# Nanobody design against a phage head-tail adaptor

The target was a bacterial phage head-tail adaptor: MQHAFERAVSCLFARLGVHGTYRLADGREIATRFISKQADVVEAFGESRLALATHRFDVLASTVPTPRDGERFTVNGQTYQVVGEPLADRDRLIWTLTGAPV

The starting nanobody, numbered sequentially rather than by an antibody scheme: QVQLQESGGGLVQAGGSLRLSCAASERISDNDTVGWFRQAPGREREFLAQIIIRYNFPYYAESVKDRTTISRDNAKNTVYLEMNNLNADDTGIYFCAASGRIGFLNDKKVDYWGQGTQVTVSS

All structures and binding effects described here were computed, and none was measured in a laboratory.

## The CDR2 and CDR3 loops

Design 1 put glycine in place of the binder's Arg54, serine in place of Tyr55 and leucine in place of Phe104. Arg54 had bonded to the target's Asp58 and Thr96. Tyr55 had lain against target Leu12, Leu16, Ile35 and Ile94 while hydrogen bonding to Asp58, and Phe104 had met target Phe5. Carrying these swaps, the binder was predicted to be far weaker than the starting sequence. It could not be placed reliably, perhaps because so much polar and hydrophobic contact was removed at once.

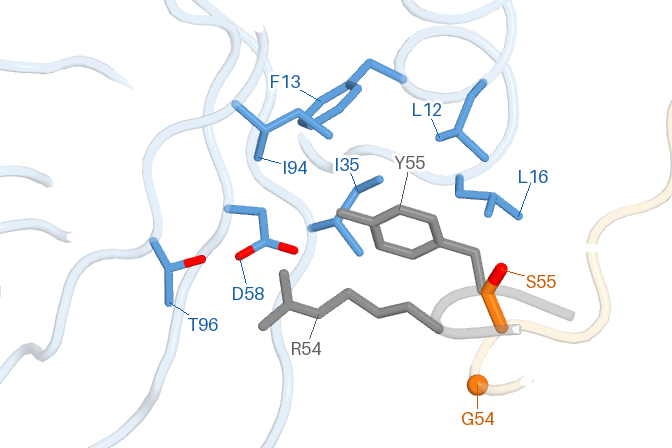
Serine for Tyr55 and glycine for Arg54, overlaid on the earlier pose near target Leu12, Ile35 and Asp58, with old side chains gray, new ones orange and target residues blue. Only one of the repeated predictions is pictured each time, with dashes for its possible hydrogen bonds; the text follows the consensus of the predictions, so the two can differ.

Design 2 put glutamine in place of Arg101 and lysine in place of Ile102. The arginine had lain against the target's Arg90 and formed a salt bridge with its Asp91, while the isoleucine had touched target Ile94. The bottom line was poorer predicted binding. In a shifted pose, Gln101 hydrogen bonded to target Arg90, and Lys102 reached target Asp58 and Thr96. These bonds apparently did not repay the lost salt bridge and hydrophobic contact.

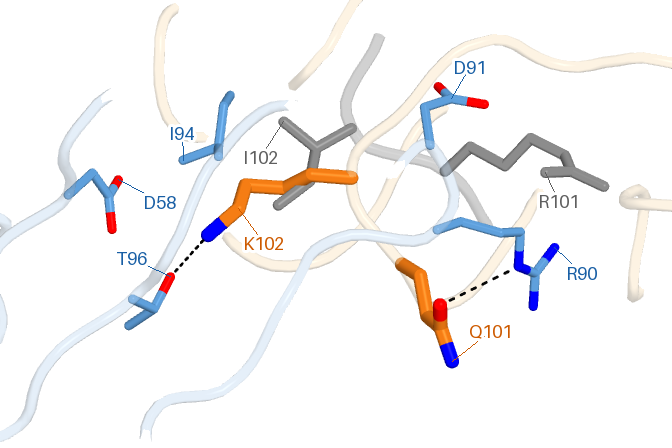
Lysine for Ile102 and glutamine for Arg101, with target Asp58, Arg90, Asp91, Ile94 and Thr96.

Design 3 put lysine in place of Arg54, alanine in place of Ser99 and lysine in place of Phe104. Arg54 had bonded to target Asp58 and Thr96 near the like-charged Lys37, Ser99 had no lasting contact, and Phe104 had touched target Phe5. The swaps helped binding in the prediction, and this became the running best. Lys54 kept the salt bridge but not the Thr96 bond, and Ala99 grazed target Arg90. Lys104 still met Phe5 and added a backbone hydrogen bond to target Asp91. The pose shifted, bringing the binder's Ile52 and Tyr59 onto target Phe5 and its Phe57 onto target Ala8. This fit against the helix may explain the gain, though no single swap could be credited.

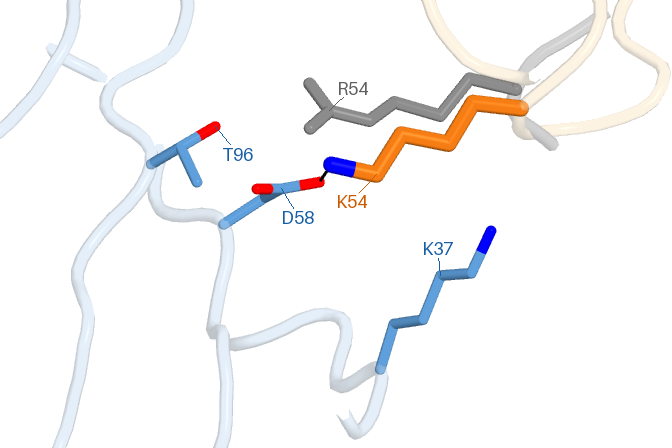
Lysine for Arg54, with target Lys37, Asp58 and Thr96.

Design 4 put leucine in place of Ile28 and aspartate in place of Gly100, neither of which had steadily touched the target. With this pair, the binder was probably stronger than the running best, and it took over that role. Leu28 stayed out of contact, while Asp100 made a backbone hydrogen bond with target Arg90. The binder's Arg101 settled against target Asp91, although its Ile52 left target Phe5. A firmer hold on the target's charged loop was a plausible reason, but the swaps were not tested separately.

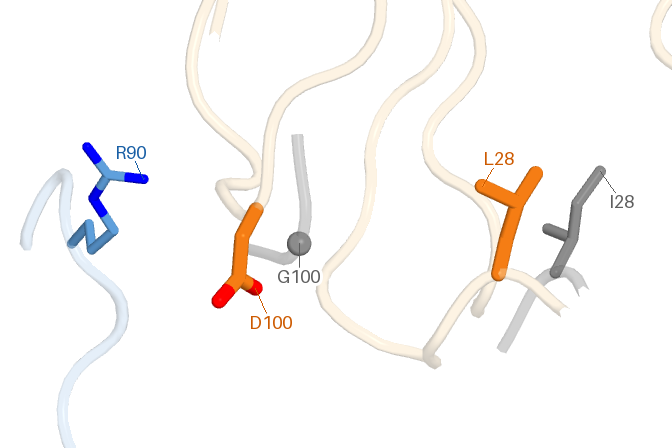
Aspartate for Gly100 and leucine for Ile28, with target Arg90.

## CDR1 and the neighbouring loops

Design 5 put arginine in place of Asp30, which had formed a salt bridge with target Lys37, and glycine in place of Tyr59, which had covered target Phe5 and Ala8. The predicted result was much poorer binding. Neither new residue held a contact, and the pose moved. Arginine would be expected to repel the lysine, and glycine had no side chain to cover the helix, so either could have been responsible.

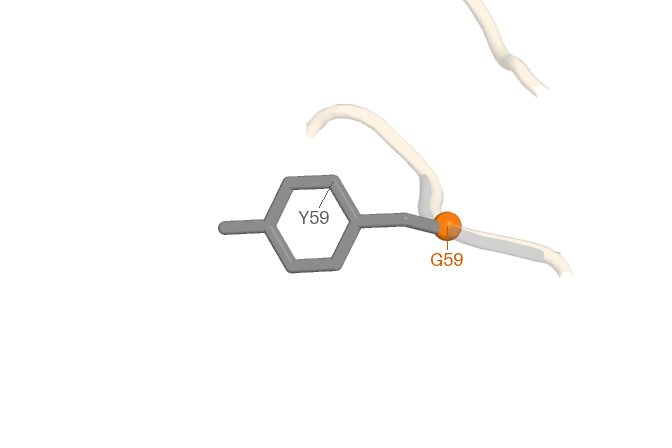
Glycine for Tyr59, with the old binder overlaid on the new pose and no target residue near enough to draw.

Design 6 put tyrosine in place of Asp32 and glutamate in place of Lys108, both without steady target contacts. The pair made no appreciable difference to predicted binding, and the running best stood. The new side chains did not engage the target either, which probably explained why even a charge reversal was tolerated.

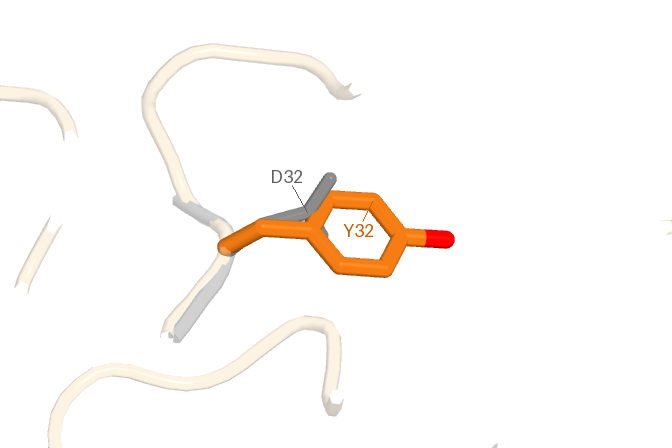
Tyrosine for Asp32, with no target residue near enough to draw.

Design 7 put alanine in place of Asp30, lysine in place of Tyr59 and asparagine in place of Asp111. The aspartates had paired with target Lys37 and Arg90, respectively, and the tyrosine with target Phe5 and Ala8. This binder was probably far weaker than the running best, and no dependable pose emerged. Neutralizing the acids while bringing a charge to a hydrophobic patch may have loosened several parts of the interface together.

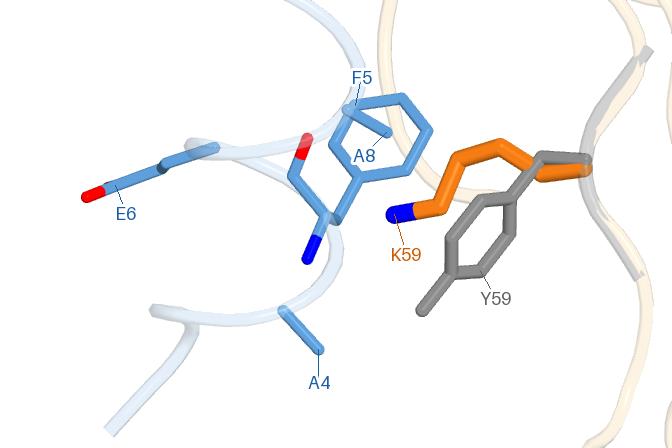
Lysine for Tyr59, overlaid on the earlier pose beside target Ala4, Phe5, Glu6 and Ala8.

Design 8 put glycine in place of Tyr55, leucine in place of Phe57 and glutamate in place of Asp100. Tyr55 had nestled among target Leu12, Phe13, Ile35 and Ile94 and bonded to Asp58. Phe57 had touched target Ala8 and Leu12, and Asp100 had made the backbone bond with target Arg90. The outcome was a large drop in predicted binding. The binder's position was unresolved, but losing both rings would likely have exposed much of the target's hydrophobic surface.

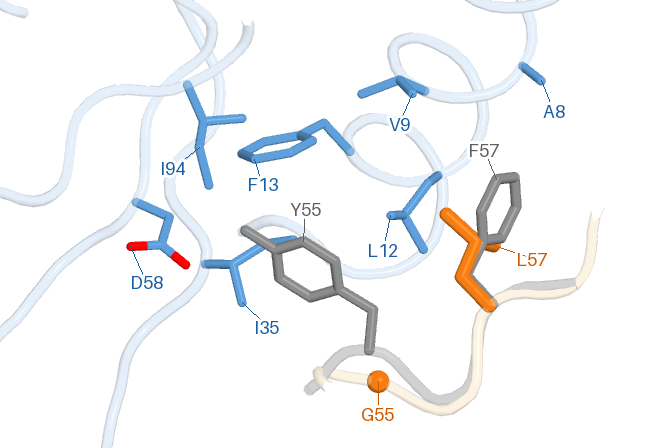
Glycine for Tyr55 and leucine for Phe57, overlaid on the earlier pose near target Ala8, Leu12, Phe13, Ile35 and Ile94.

Design 9 put aspartate in place of Asn31 and leucine in place of Ile53, neither previously in steady contact. The swaps did little to predicted binding and were not kept. Asp31 only brushed target Lys37, and Leu53 made no lasting contact. An opposite charge at such glancing range was apparently worth little.

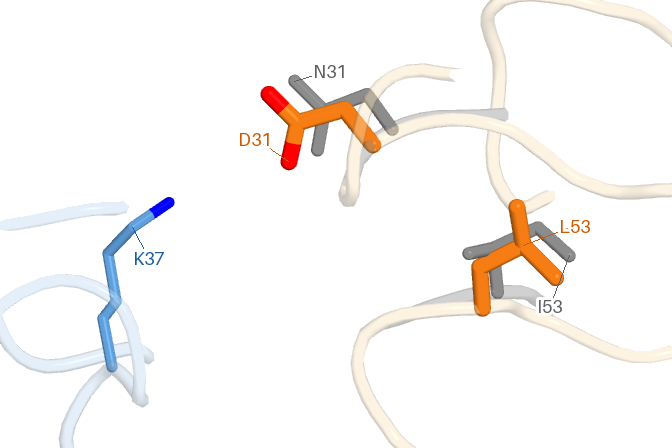
Aspartate for Asn31 and leucine for Ile53, with target Lys37.

Design 10 put threonine in place of Asn106 and glutamate in place of Lys108, two CDR3 residues without a regular partner on the target. The binder was probably no different in strength from the running best, which was retained. Neither replacement found a contact. Together with design 6, this suggested that the charge at position 108 mattered little.

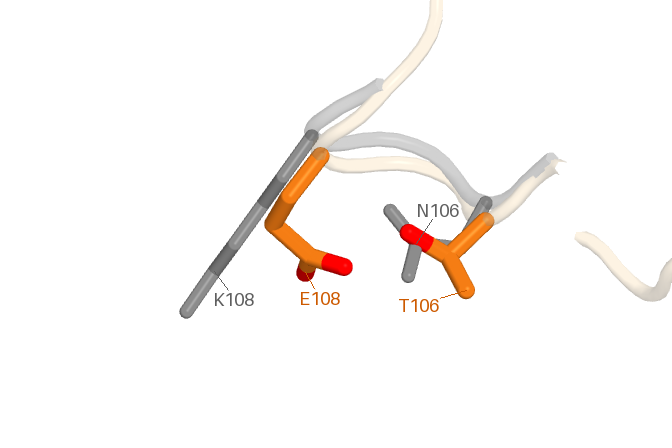
Threonine for Asn106 and glutamate for Lys108, with no target residue near enough to draw.

## The target's hydrophobic face and charged loop

Design 11 put isoleucine in place of Tyr59, proline in place of Asp100 and valine in place of Gly103. Tyr59 had rested on target Phe5 and Ala8, while the other two had made backbone hydrogen bonds with target Arg90 and Asp91, respectively. The net effect was far poorer predicted binding, with an uncertain pose. Proline and valine both restrict the backbone and may have distorted CDR3, while isoleucine offered the helix no flat ring.

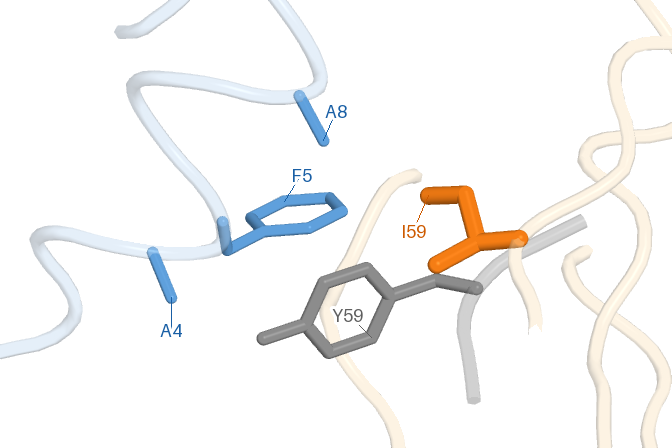
Isoleucine for Tyr59, with target Ala4, Phe5 and Ala8.

Design 12 put leucine in place of Ile53, arginine in place of Lys54 and phenylalanine in place of Lys104. Ile53 had no steady contact, Lys54 had paired with target Asp58, and Lys104 had touched target Phe5. The swaps hurt predicted binding badly. Arg54 regained its bond to target Thr96, and Phe104 met target Phe5 and Ala8. However, the pose shifted, pulling the binder's Tyr55 off target Ile94, Phe57 off Ala8 and Tyr59 off Phe5. Since Leu53 had been tolerated in design 9, one or both lysines probably supported the favored pose. Local gains could thus accompany a poorer overall fit.

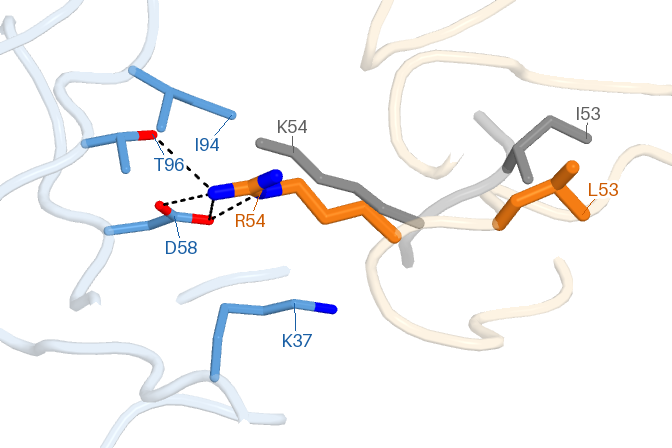
Arginine for Lys54 and leucine for Ile53, with target Lys37, Asp58, Ile94 and Thr96.

Design 13 put arginine in place of Tyr55, valine in place of Tyr59 and asparagine in place of Gly103. The tyrosines had covered the target's Leu12 and Phe5 patches, respectively, and the glycine had bonded to target Asp91. So altered, the binder was expected to be much weaker than the running best. No convincing complex formed. Arginine might in principle have paired with target Asp58, but its charge probably suited the surrounding hydrophobic residues poorly, and the other swaps may have added to the loss.

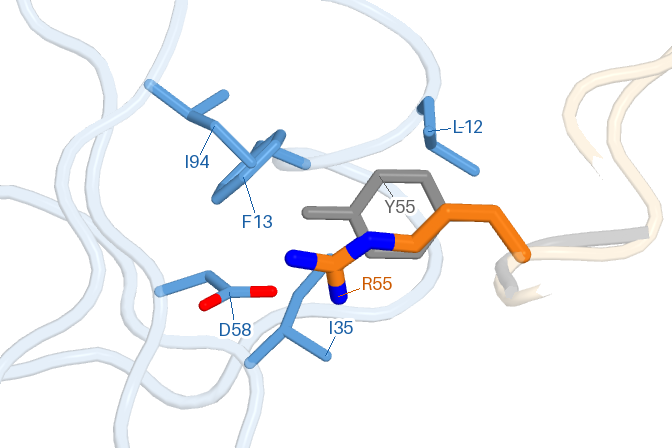
Arginine for Tyr55, overlaid on the earlier pose among target Leu12, Phe13, Ile35, Asp58 and Ile94.

Design 14 put tyrosine in place of Phe57, valine in place of Ile102 and arginine in place of Lys109. The original residues had met the target at Ala8 and Leu12, at Asp89 and Ile94, and through a salt bridge to Asp91, respectively. The bottom line was far poorer predicted binding. With no trustworthy pose, the contacts could not explain why. Each swap was chemically conservative, which hinted that exact shape mattered at one or more of these sites.

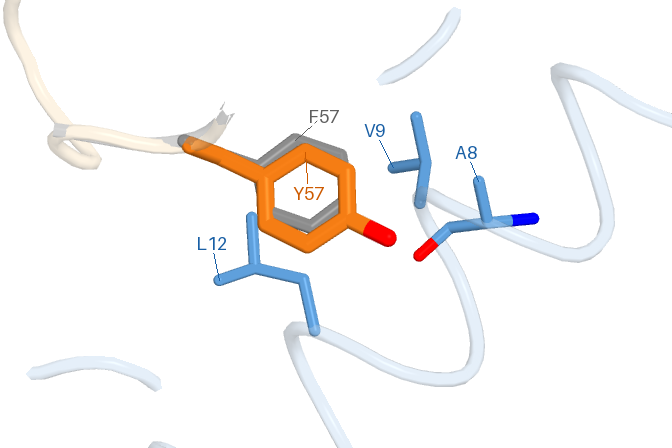
Tyrosine for Phe57, overlaid on the earlier pose beside target Ala8, Val9 and Leu12.

Design 15 put leucine in place of Phe57, lysine in place of Arg101 and glutamate in place of Gly103. Phe57 had touched target Ala8 and Leu12, and both CDR3 residues had bonded to target Asp91. These changes greatly harmed predicted binding and left the pose in doubt. Glutamate may have crowded or repelled Asp91, though the smaller side chains at 57 and 101 could also have contributed.

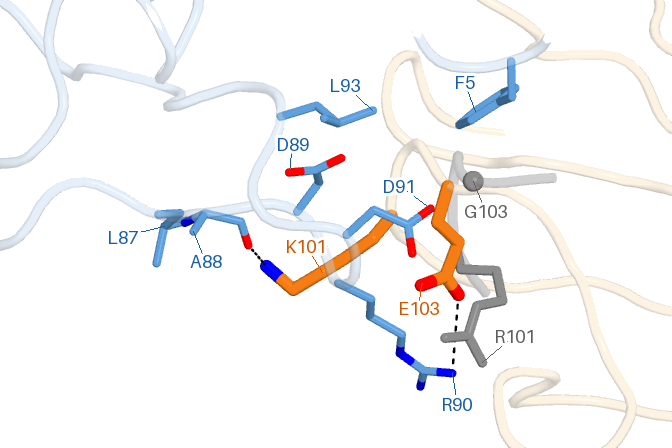
Lysine for Arg101 and glutamate for Gly103, with target Phe5, Asp89, Arg90, Asp91 and Leu93.

## The CDR2 rings and the middle of CDR3

Design 16 put isoleucine in place of Tyr59, the partner of target Phe5 and Ala8, and serine in place of Arg101, the partner of target Arg90 and Asp91. The resulting binder was probably far weaker than the running best. Ile59 merely skimmed Ala8, and Ser101 offered Asp91 a hydrogen bond instead of a salt bridge. The binder's Phe57 also left Ala8, and its Gly103 lost the bond to Asp91. The hold on both helix and loop seemed to have slackened.

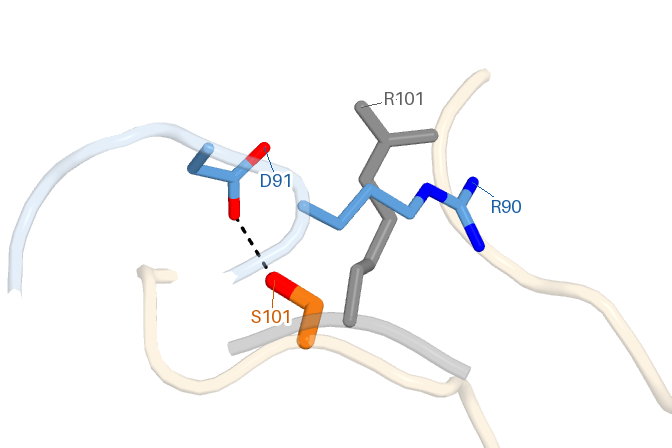
Serine for Arg101, with target Arg90 and Asp91.

Design 17 put methionine in place of Phe57 and serine in place of Arg101. The former had touched target Ala8 and Leu12, and the latter target Arg90 and Asp91. The verdict was poorer predicted binding. Met57 kept the helix contacts and added target Val9, while Ser101 touched only Arg90. The binder's Gly103 again lost its bond to Asp91, suggesting that Arg101 helped hold that stretch of CDR3 in position. Methionine's own effect remained unknown.

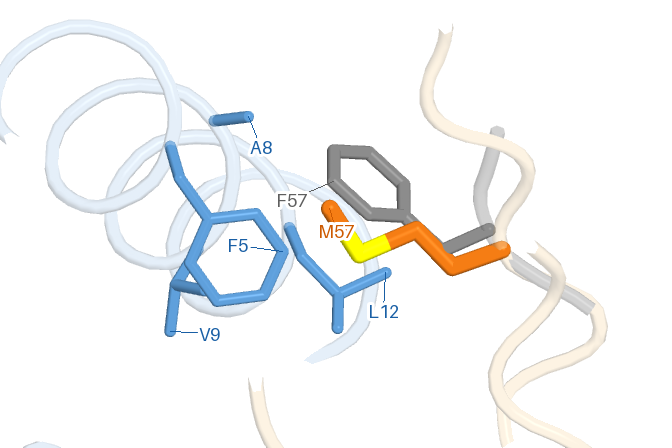
Methionine for Phe57, with target Phe5, Ala8, Val9 and Leu12.

Design 18 put phenylalanine in place of Tyr55, leucine in place of Phe57 and glutamine in place of Asp100. Both rings had met target Leu12, Tyr55 had bonded to target Asp58, and Asp100 to target Arg90. The swaps lowered predicted binding sharply, and the binder could not be positioned with any assurance. Phenylalanine lacked the hydroxyl for Asp58, a plausible cost, but the smaller side chain at 57 and the lost charge at 100 were also candidates.

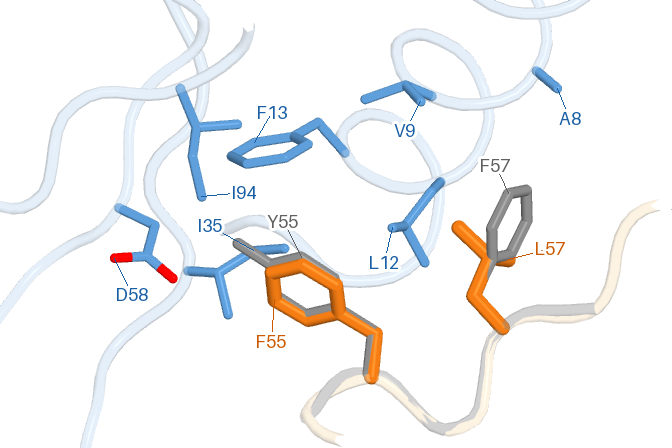
Phenylalanine for Tyr55 and leucine for Phe57, overlaid on the earlier pose near target Ala8, Leu12, Phe13 and Asp58.

Design 19 put valine in place of Phe57, which had lain on target Ala8 and Leu12, and leucine in place of Gly103, which had made a backbone bond with target Asp91. Carrying both, the binder was probably much weaker than the running best, and it had no well-defined pose. Valine may have been too short to cover the helix, and leucine too bulky beside the loop.

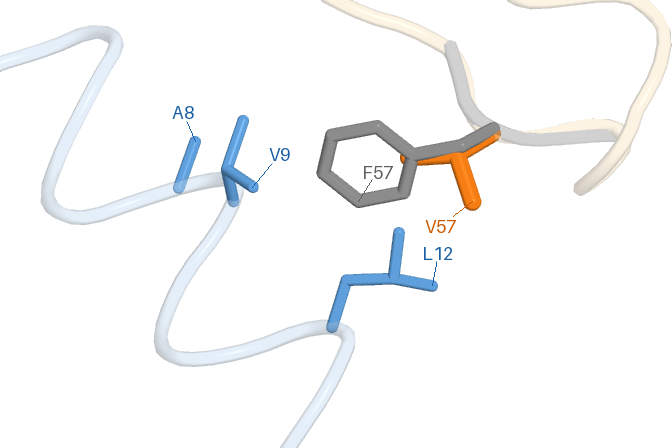
Valine for Phe57, overlaid on the earlier pose beside target Ala8, Val9 and Leu12.

## The complete interface

The best overall was design 4, which carried Leu28, Lys54, Ala99, Asp100 and Lys104. It was predicted to bind far better than the starting nanobody, although confidence in its interface was only moderate.

Its sequence was: QVQLQESGGGLVQAGGSLRLSCAASERLSDNDTVGWFRQAPGREREFLAQIIIKYNFPYYAESVKDRTTISRDNAKNTVYLEMNNLNADDTGIYFCAAADRIGKLNDKKVDYWGQGTQVTVSS

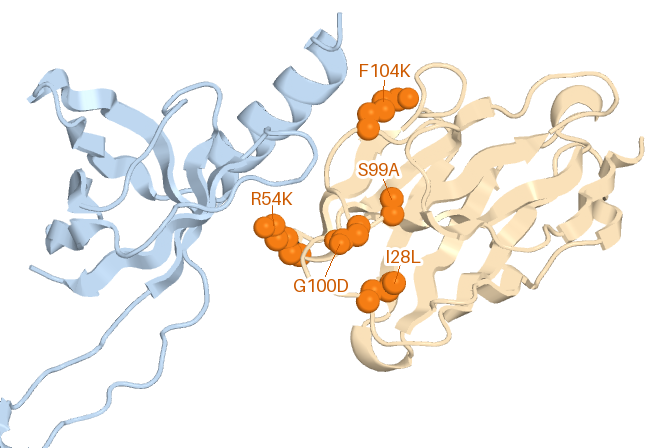
The whole final complex, with the target pale blue, the binder pale orange and side chains that differ from the start as orange spheres.

Because swaps always came in groups, preferences at single positions remained inferences. On the target's hydrophobic face, the predictions favored aromatic side chains from CDR2: Tyr55 among target Leu12, Phe13, Ile35 and Ile94, with a hydroxyl for Asp58; Phe57 over target Ala8 and Leu12; and Tyr59 over target Phe5 and Ala8. They also preferred lysines at binder positions 54 and 104, taken together, to the original arginine and phenylalanine.

Elsewhere, the predictions favored complementary charges: the binder's Asp30 for target Lys37, Lys54 for target Asp58, Arg101 and Lys109 for target Asp91, and Asp111 for target Arg90. In CDR3 they favored Asp100 and Gly103 for backbone bonds to the target's loop, and the hydrophobic Ile102 against target Ile94. Binder positions 31, 32, 53, 106 and 108 appeared tolerant of the swaps tried. The changes to avoid, by these predictions, were shrinking or charging the CDR2 rings, giving up salt bridges and adding a side chain at position 103.